Engineer: The target is the bacterial heat-shock protein HtpX: MSTTPEVLFVCVHNAGRSQMAAALLAHHARGRVVVRSAGSAPAEEINPAVVEVMGELGIDVSQQFPTKLATEDVEASDVVVTMGCGDACPVFPGKRYLDWDLEDPAGKTAEQIRPLREDIDTRVRQLLRDLLDDEENR

The starting nanobody is: EVQLVESGGGLVQPGRSLTLSCAASGSISDDYPSGWYRQAPGKQRELVAAIIRTSTKYADSVKGRFTISRDNAKNSIYLQMNSLRPEDTALYYCARAAGPYSPYGYWGQGTQVTVSS

Folding the sequences together gives this model.
């Protein structure tokens, strides 16, 4: 039985970008990908505007909360996607790394965040296609 | 199907400790949010503590006194409650999500904690 691909999204606070990316990928993957997210310096709570804009798509992230990046998260992952955490996200040998240059949603309104959500959704859908194609070609 | 069973509640004096346990009858990944909620008489249900993987979150009123933990081998989560106060008196519920980015889909029946001299 083939191993389910595992993706880790990392930003600084794990309250915006990585939370949206993880929720969108999990939503589209329907169990075909294991999705995690973490922050190098997590905030105390998920950004409320992010909860709002994800809710517009029927995706409830209100139960999520920022979590600290741990070595175990990276060791378990096949792909690590960094989203503005810079040097704060350690690089581990043998993992596939992607870096997405995305705006920080902190302090922004739901209206300002919707374009970011759409950008992330586009990237996540492409990543999903790549992961599923790789699994089929093994 | 997952069923959650809380245990460990009871009547204790202020300043004492209790440990609550929540056992699941089915498999639940540590990537899924899990937590403890409580409902005091005449109040709304409120989050007490939550855990995802190794990260934890606590209500301000319990920080430093309560500790949530997970034992995946026993498919259980725990709430260690130290320095109990009368205002901690409530029905305590275990809740666990059905997926990594899902709402809490499983709730226990609750276990009563009463802190009284």
């Amino acid at each position: 039985m083939s191993t389910t691909p595992e993706v880790l999204f990392v930003c600084v606070h794990n309250a915006g970008r990585s939370q949206m990316a993880a929720a969108l990928l999990a939503h589209h993957a329907r169990g075909r990908v294991v999705v995690r997210s973490a922050g190098s310096a997590p905030a105390e709570e998920i950004n409320p505007a992010v909860v709002e804009v994800m809710g517009e798509l029927g995706i409830d992230v209100s139960q999520q909360f920022p979590t600290k990046l741990a070595t175990e998260d990276v060791e378990a992952s096949d792909v690590v996607v960094t989203m503005g955490c810079g040097d704060a996200c350690p690089v581990f040998p043998g993992k596939r790394y992607l870096d997405w240059d995305l705006e920080d949603p902190a302090g922004k309104t739901a209206e300002q965040i919707r374009p970011l959500r759409e950008d992330i959704d586009t990237r996540v859908r492409q990543l999903l296609r790549d992961l599923l194609d790789d699994e089929e070609n093994r | 199907e997952v069923q959650l069973v809380e245990s460990g509640g009871g009547l204790v004096q202020p300043g004492r400790s209790l440990t609550l346990s929540c056992a699941a009858s089915g498999s639940i990944s540590d990537d899924y949010p899990s937590g403890w909620y409580r409902q005091a008489p005449g109040k709304q249900r409120e989050l007490v503590a939550a855990i995802i993987r190794t990260s934890t979150k606590y209500a301000d009123s319990v920080k430093g006194r309560f500790t949530i933990s997970r034992d995946n081998a026993k498919n259980s989560i725990y709430l260690q409650m130290n320095s109990l106060r009368p205002e901690d008196t409530a029905l305590y519920y275990c809740a666990r999500a059905a997926g990594p980015y899902s709402p809490y889909g499983y709730w226990g029946q609750g276990t009563q904690v009463t802190v009284s001299s």

How does it sit?

Analyst: Every structure and outcome here is computed, with no experiment to confirm it. Numbering is sequential along each chain, without an antibody scheme.

In the binder's CDR3, Y101 rests against target A22, A23, A26 and Q64 and hydrogen-bonds to S37. Binder P100, P103 and Y104 meet target loop residues Q64, D60 and Q63, respectively. In CDR2, A50, I52 and K57 gather around target F65, S55 meets target T67 and K68, and R53 forms a salt bridge with target D73. CDR1's D31 forms another with target R36.

Engineer: The first round mutates the binder from D to S at position 30, a CDR1 residue with no lasting target contact. Is it worth pursuing?

Analyst: No, predicted binding is far worse, and the variant cannot be placed reliably. The contacts don't explain why. The starting design remains the running best.

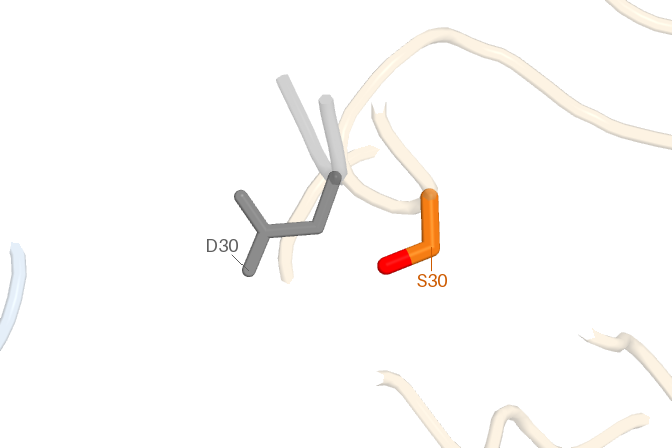
D to S at position 30, overlaid on the earlier pose, with the old side chain gray, the new one orange, and no target residue (blue in other close-ups) near enough to draw. Each close-up shows one of several predicted models, with close polar atoms joined by dashes; only those that persist from model to model count as bonds in the text.

Engineer: Next come P to T at position 33, which grazes target Q63 and Q64, and T to S at position 54, which has no regular contact. How would you classify the pair?

Analyst: Affinity-enhancing in the prediction, so both mutations enter the running best. Binder T33 hydrogen-bonds to target Q64, while binder P100 loses its backbone bond to that residue and S54 stays unengaged. Threonine's ability to donate hydrogen bonds may help, but this round cannot apportion credit.

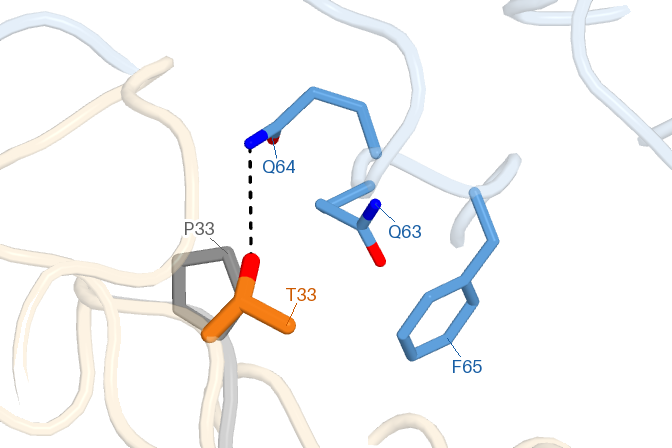
P to T at position 33, with target Q63, Q64 and F65.

Engineer: Binder S55 lies against target T67. Does S to Y at position 55 make a weaker binder?

Analyst: Yes, it is predicted to be far weaker, with no dependable pose. An aromatic ring may be too bulky beside this target loop.

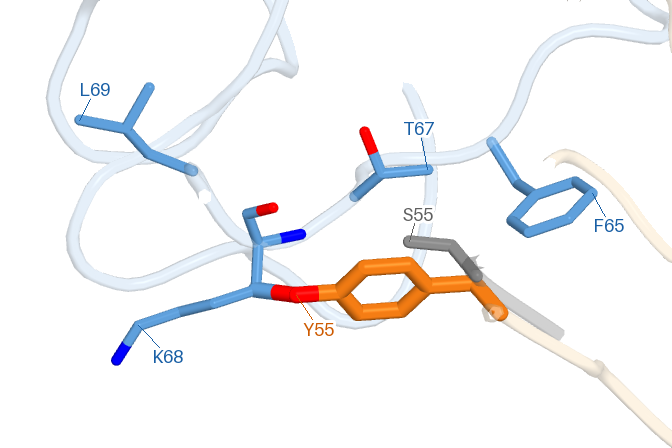
S to Y at position 55, with target F65, T67, K68 and L69.

Engineer: Binder Y101 touches target A22, A23, A26 and Q64 and hydrogen-bonds to S37, backbone included. Is Y to S at position 101 a gain-of-affinity mutation?

Analyst: No, modelled affinity falls sharply, and no clear binding mode emerges. Serine keeps a hydroxyl, but probably cannot cover the target's helical alanines or reach S37.

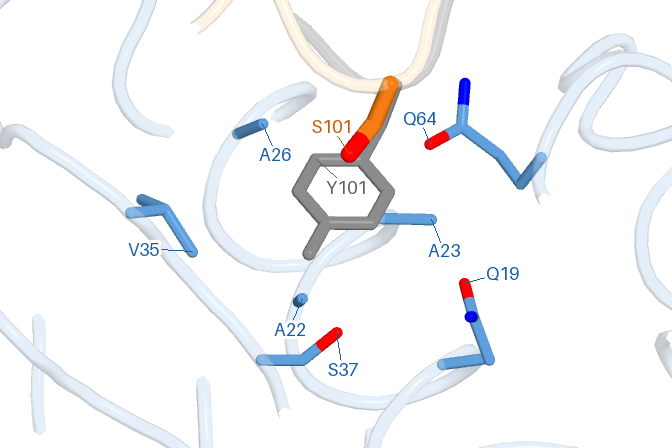
Y to S at position 101, overlaid on the earlier pose, with target residues including A22, A23, S37 and Q64.

Engineer: Is Y to T at position 104, where the ring leans on target Q63, worth pursuing?

Analyst: No, it is expected to bind far worse, and its placement is uncertain. Threonine likely lacks the broad face that tyrosine lays against the glutamine.

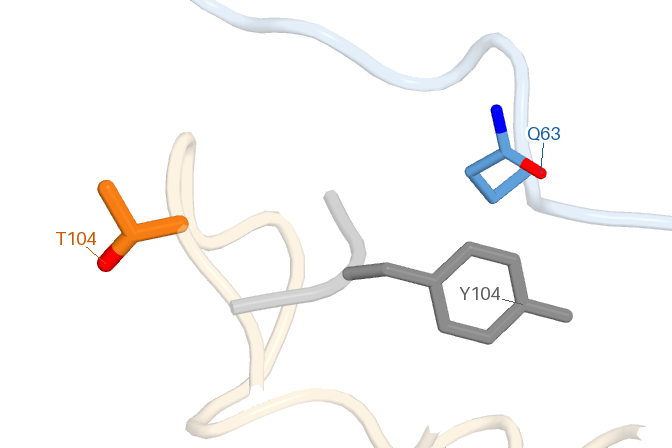
Y to T at position 104, overlaid on the earlier pose, with target Q63.

Engineer: Binder D31 presses against target R36 and forms a salt bridge with it. Classify D to L at position 31.

Analyst: Strongly affinity-reducing as computed, without a trustworthy pose. Leucine cannot pair with arginine's positive charge, which may matter especially because binder R53 puts another positive charge nearby.

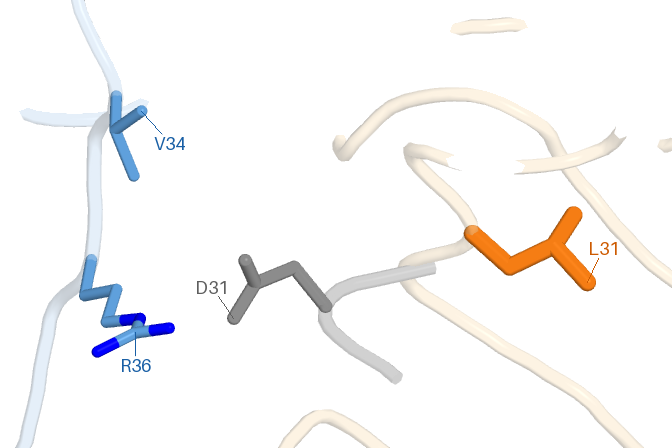
D to L at position 31, overlaid on the earlier pose, with target V34 and R36.

Engineer: Does S to F at position 55, replacing the serine against target T67, weaken binding?

Analyst: Yes, predicted binding is much weaker and the pose is unresolved. Phenylalanine fares like tyrosine, suggesting the trouble lies in the ring's bulk.

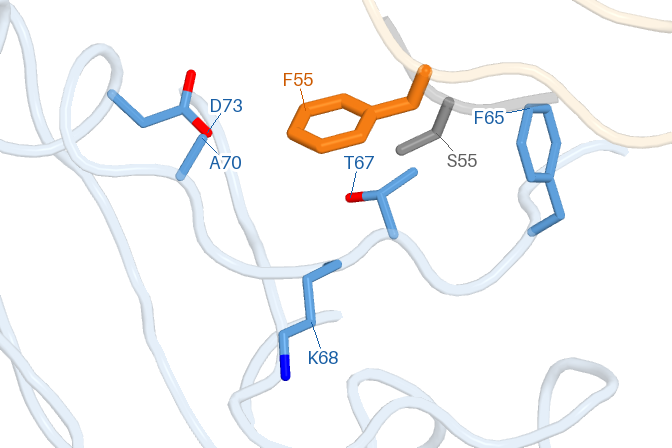
S to F at position 55, with target F65, T67, K68, A70 and D73.

Engineer: Binder A50 touches target F65. Does A to L at position 50 gain affinity?

Analyst: No, computed affinity drops steeply, with no convincing placement. Although leucine often suits an aromatic partner, alanine may already fill the available space.

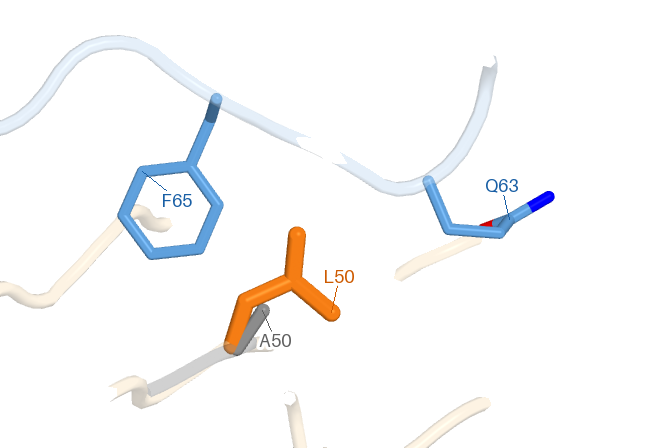
A to L at position 50, overlaid on the earlier pose, with target Q63 and F65.

Engineer: Binder P100 now only brushes target A26. Is P to L at position 100 worth pursuing?

Analyst: Yes, it is predicted to bind better and joins the running best. L100 settles against target V34. Binder Y101 gains contact with target R36, and binder Y104 gains a backbone hydrogen bond to target Q63, though binder D31 loses its packing against R36. Leucine plausibly reaches a hydrophobic patch that proline misses, and may let CDR3 adjust.

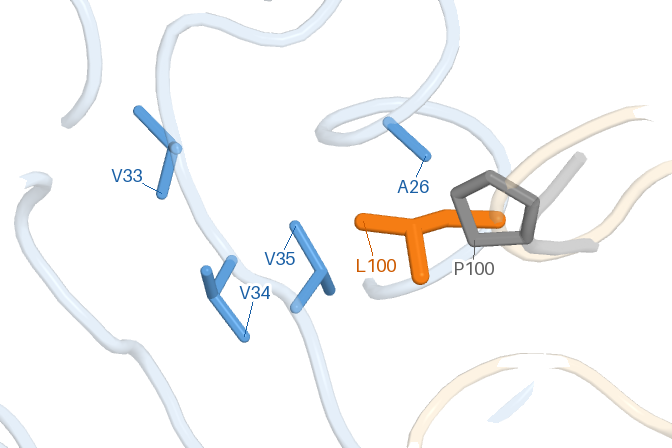
P to L at position 100, with target A26, V33, V34 and V35.

Engineer: This round combines S to D at position 55 with P to V at position 103. The serine touches target T67 and hydrogen-bonds to the K68 backbone, and the proline rests on target D60. How do they classify?

Analyst: Strongly affinity-reducing in the prediction, with no reliable arrangement of the complex. A carboxylate may suit that backbone poorly, or CDR3 may need proline's rigidity. Neither mutation can be blamed separately.

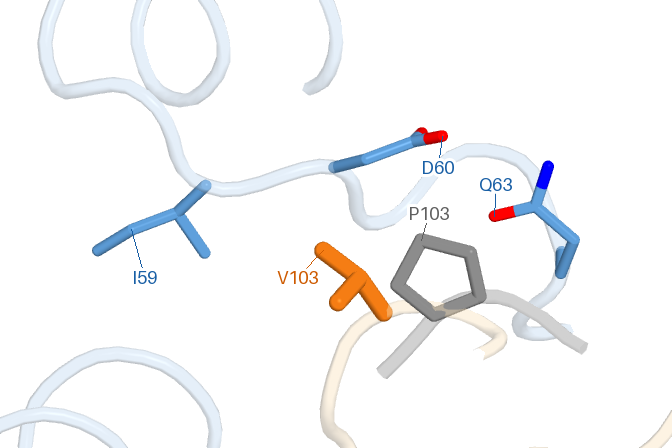
P to V at position 103, with target I59, D60 and Q63.

Engineer: Binder T33 now just skims target Q64 and F65. Does reverting it, T to P at position 33, make a weaker binder?

Analyst: Yes, modelled binding is weaker, so threonine stays. Proline meets target Q63, binder D31 regains its packing on target R36, and binder I52 adds target Q64 and T67. However, binder Y101 loses target V35, R36 and its bond to the S37 backbone. This isolates a benefit of threonine, perhaps through helping to seat that tyrosine.

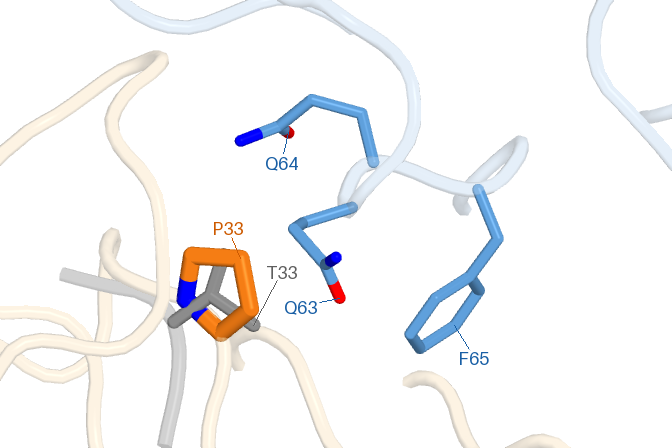
T to P at position 33, with target Q63, Q64 and F65.

Engineer: D to S at position 30 returns, with the aspartate still making no lasting contact. Is it a gain-of-affinity mutation here?

Analyst: Yes, predicted affinity improves, and S30 enters the running best. Serine makes no lasting contact either, so the contacts offer no explanation. The same mutation is very damaging in the starting design, so its effect appears to depend on the intervening changes at binder positions 33, 54 and 100.

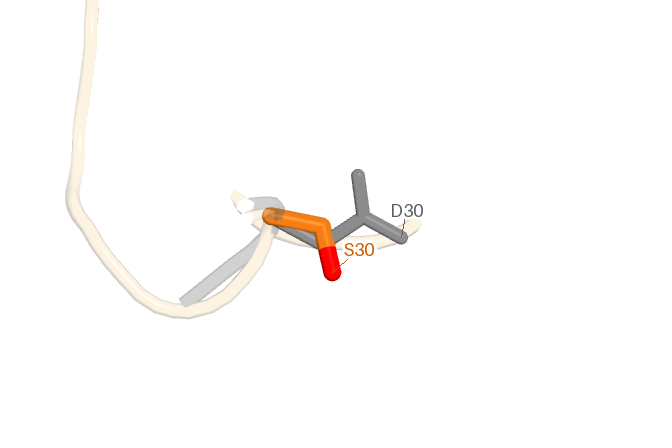
D to S at position 30, with no target residue near enough to draw.

Engineer: Is S to M at position 55, again replacing the serine beside target T67, worth pursuing?

Analyst: No, expected binding is far worse, with no settled pose. Even a flexible side chain seems too large here.

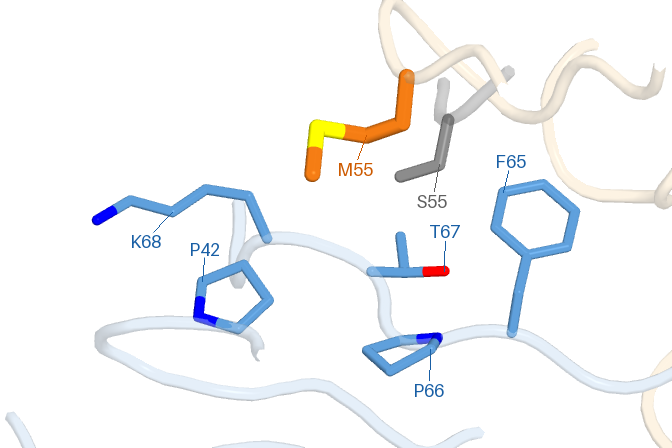
S to M at position 55, with target P42, F65, P66, T67 and K68.

Engineer: Classify S to H at position 54 together with Y to S at position 101. The serine grazes target A70. The tyrosine contacts target A22, A23, V35, R36, S37 and Q64, with hydrogen bonds to S37.

Analyst: Strongly affinity-reducing as modelled. Histidine rests on target A70, but binder S101 only brushes target A22, A26 and Q64, and binder Y104 loses its backbone bond to target Q63. Removing the tyrosine is the likely cause, since that is damaging alone. Histidine's own effect is unknown.

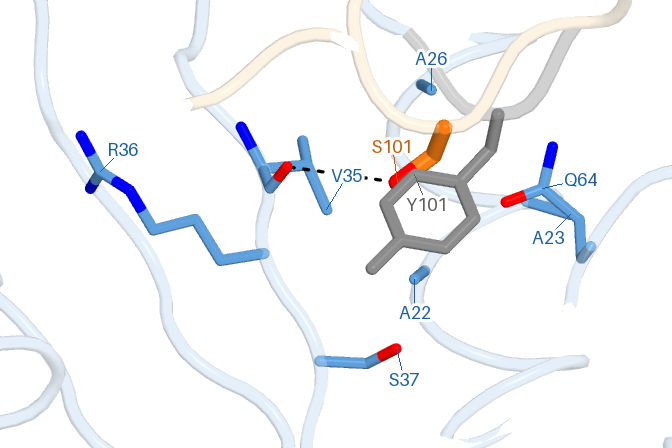
Y to S at position 101, with target residues including A22, V35, R36, S37 and Q64.

Engineer: Does S to W at position 55, at the same contact with target T67, weaken binding?

Analyst: Yes, it is computed to be far weaker and cannot be positioned with confidence. Tryptophan fits the inference that this spot has little room.

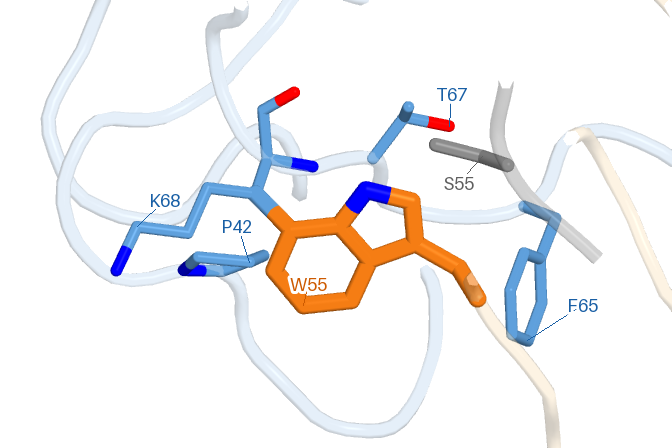
S to W at position 55, with target P42, F65, T67 and K68.

Engineer: Binder I52 sits against target F65. Does I to S at position 52 gain affinity?

Analyst: No, predicted affinity is much lower, and the pose is doubtful. A small polar residue probably leaves the phenylalanine ring without enough hydrophobic cover.

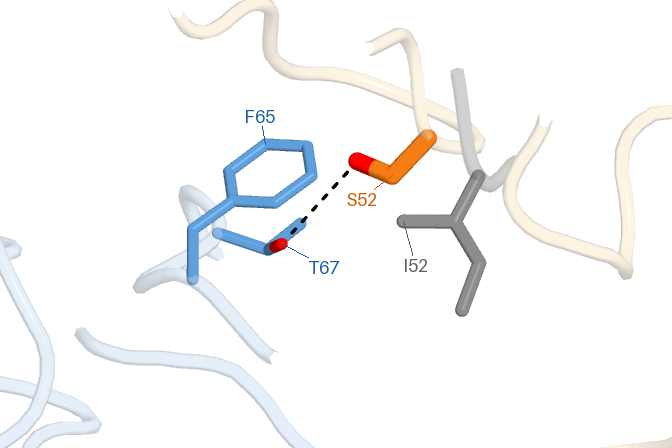
I to S at position 52, with target F65 and T67.

Engineer: Binder Y32 has no consistent target contact. Is Y to V at position 32 worth pursuing?

Analyst: No, modelled binding is far worse. Valine has no consistent contact either. Binder Y37 gains a hydrogen bond to target Q63 and binder I52 meets target T67, but binder Y101 loses packing on target R36 and S37, and binder Y104 loses its backbone bond to target Q63. The ring at position 32 may support CDR3 from within the nanobody.

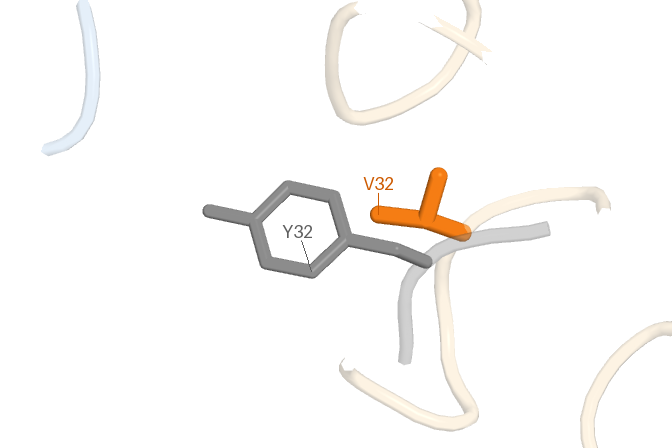
Y to V at position 32, with no target residue near enough to draw.

Engineer: Which design is best overall?

Analyst: The one carrying S30, T33, S54 and L100. It is predicted to bind far better than the start, with a confidently modelled interface: EVQLVESGGGLVQPGRSLTLSCAASGSISSDYTSGWYRQAPGKQRELVAAIIRSSTKYADSVKGRFTISRDNAKNSIYLQMNSLRPEDTALYYCARAAGLYSPYGYWGQGTQVTVSS

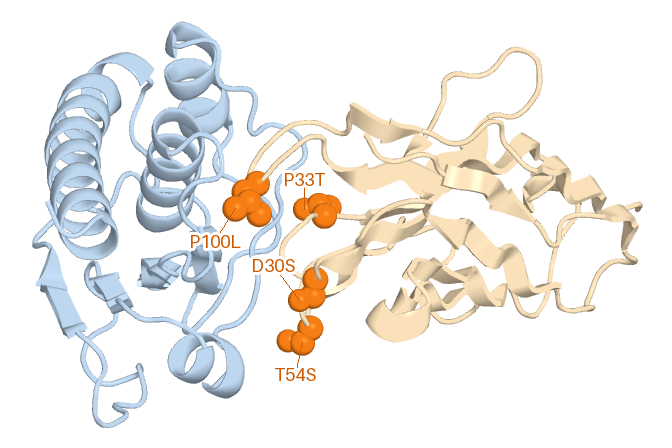
The whole final complex, with the target pale blue, the binder pale orange and side chains that differ from the start as orange spheres.

Engineer: What does this target want from a binder?

Analyst: The predictions favor tyrosine at binder position 101, covering target A22 and A23 while hydrogen-bonding to S37. Around it, they favor leucine at 100 against target V34 and V35, and tyrosine at 104 against target Q63. Target F65 suits a small residue at binder position 50 and a hydrophobic one at 52. Binder D31 supplies a negative charge for target R36, and binder R53, never varied, a positive one for target D73.

At the binder's margins, the predictions favor keeping Y32 and using T33, with S30 helping only in the later background. They argue against bulk at 50 or 55, shrinking the tyrosines at 32, 101 or 104, a small polar residue at 52, and a hydrophobic replacement for the charge at 31.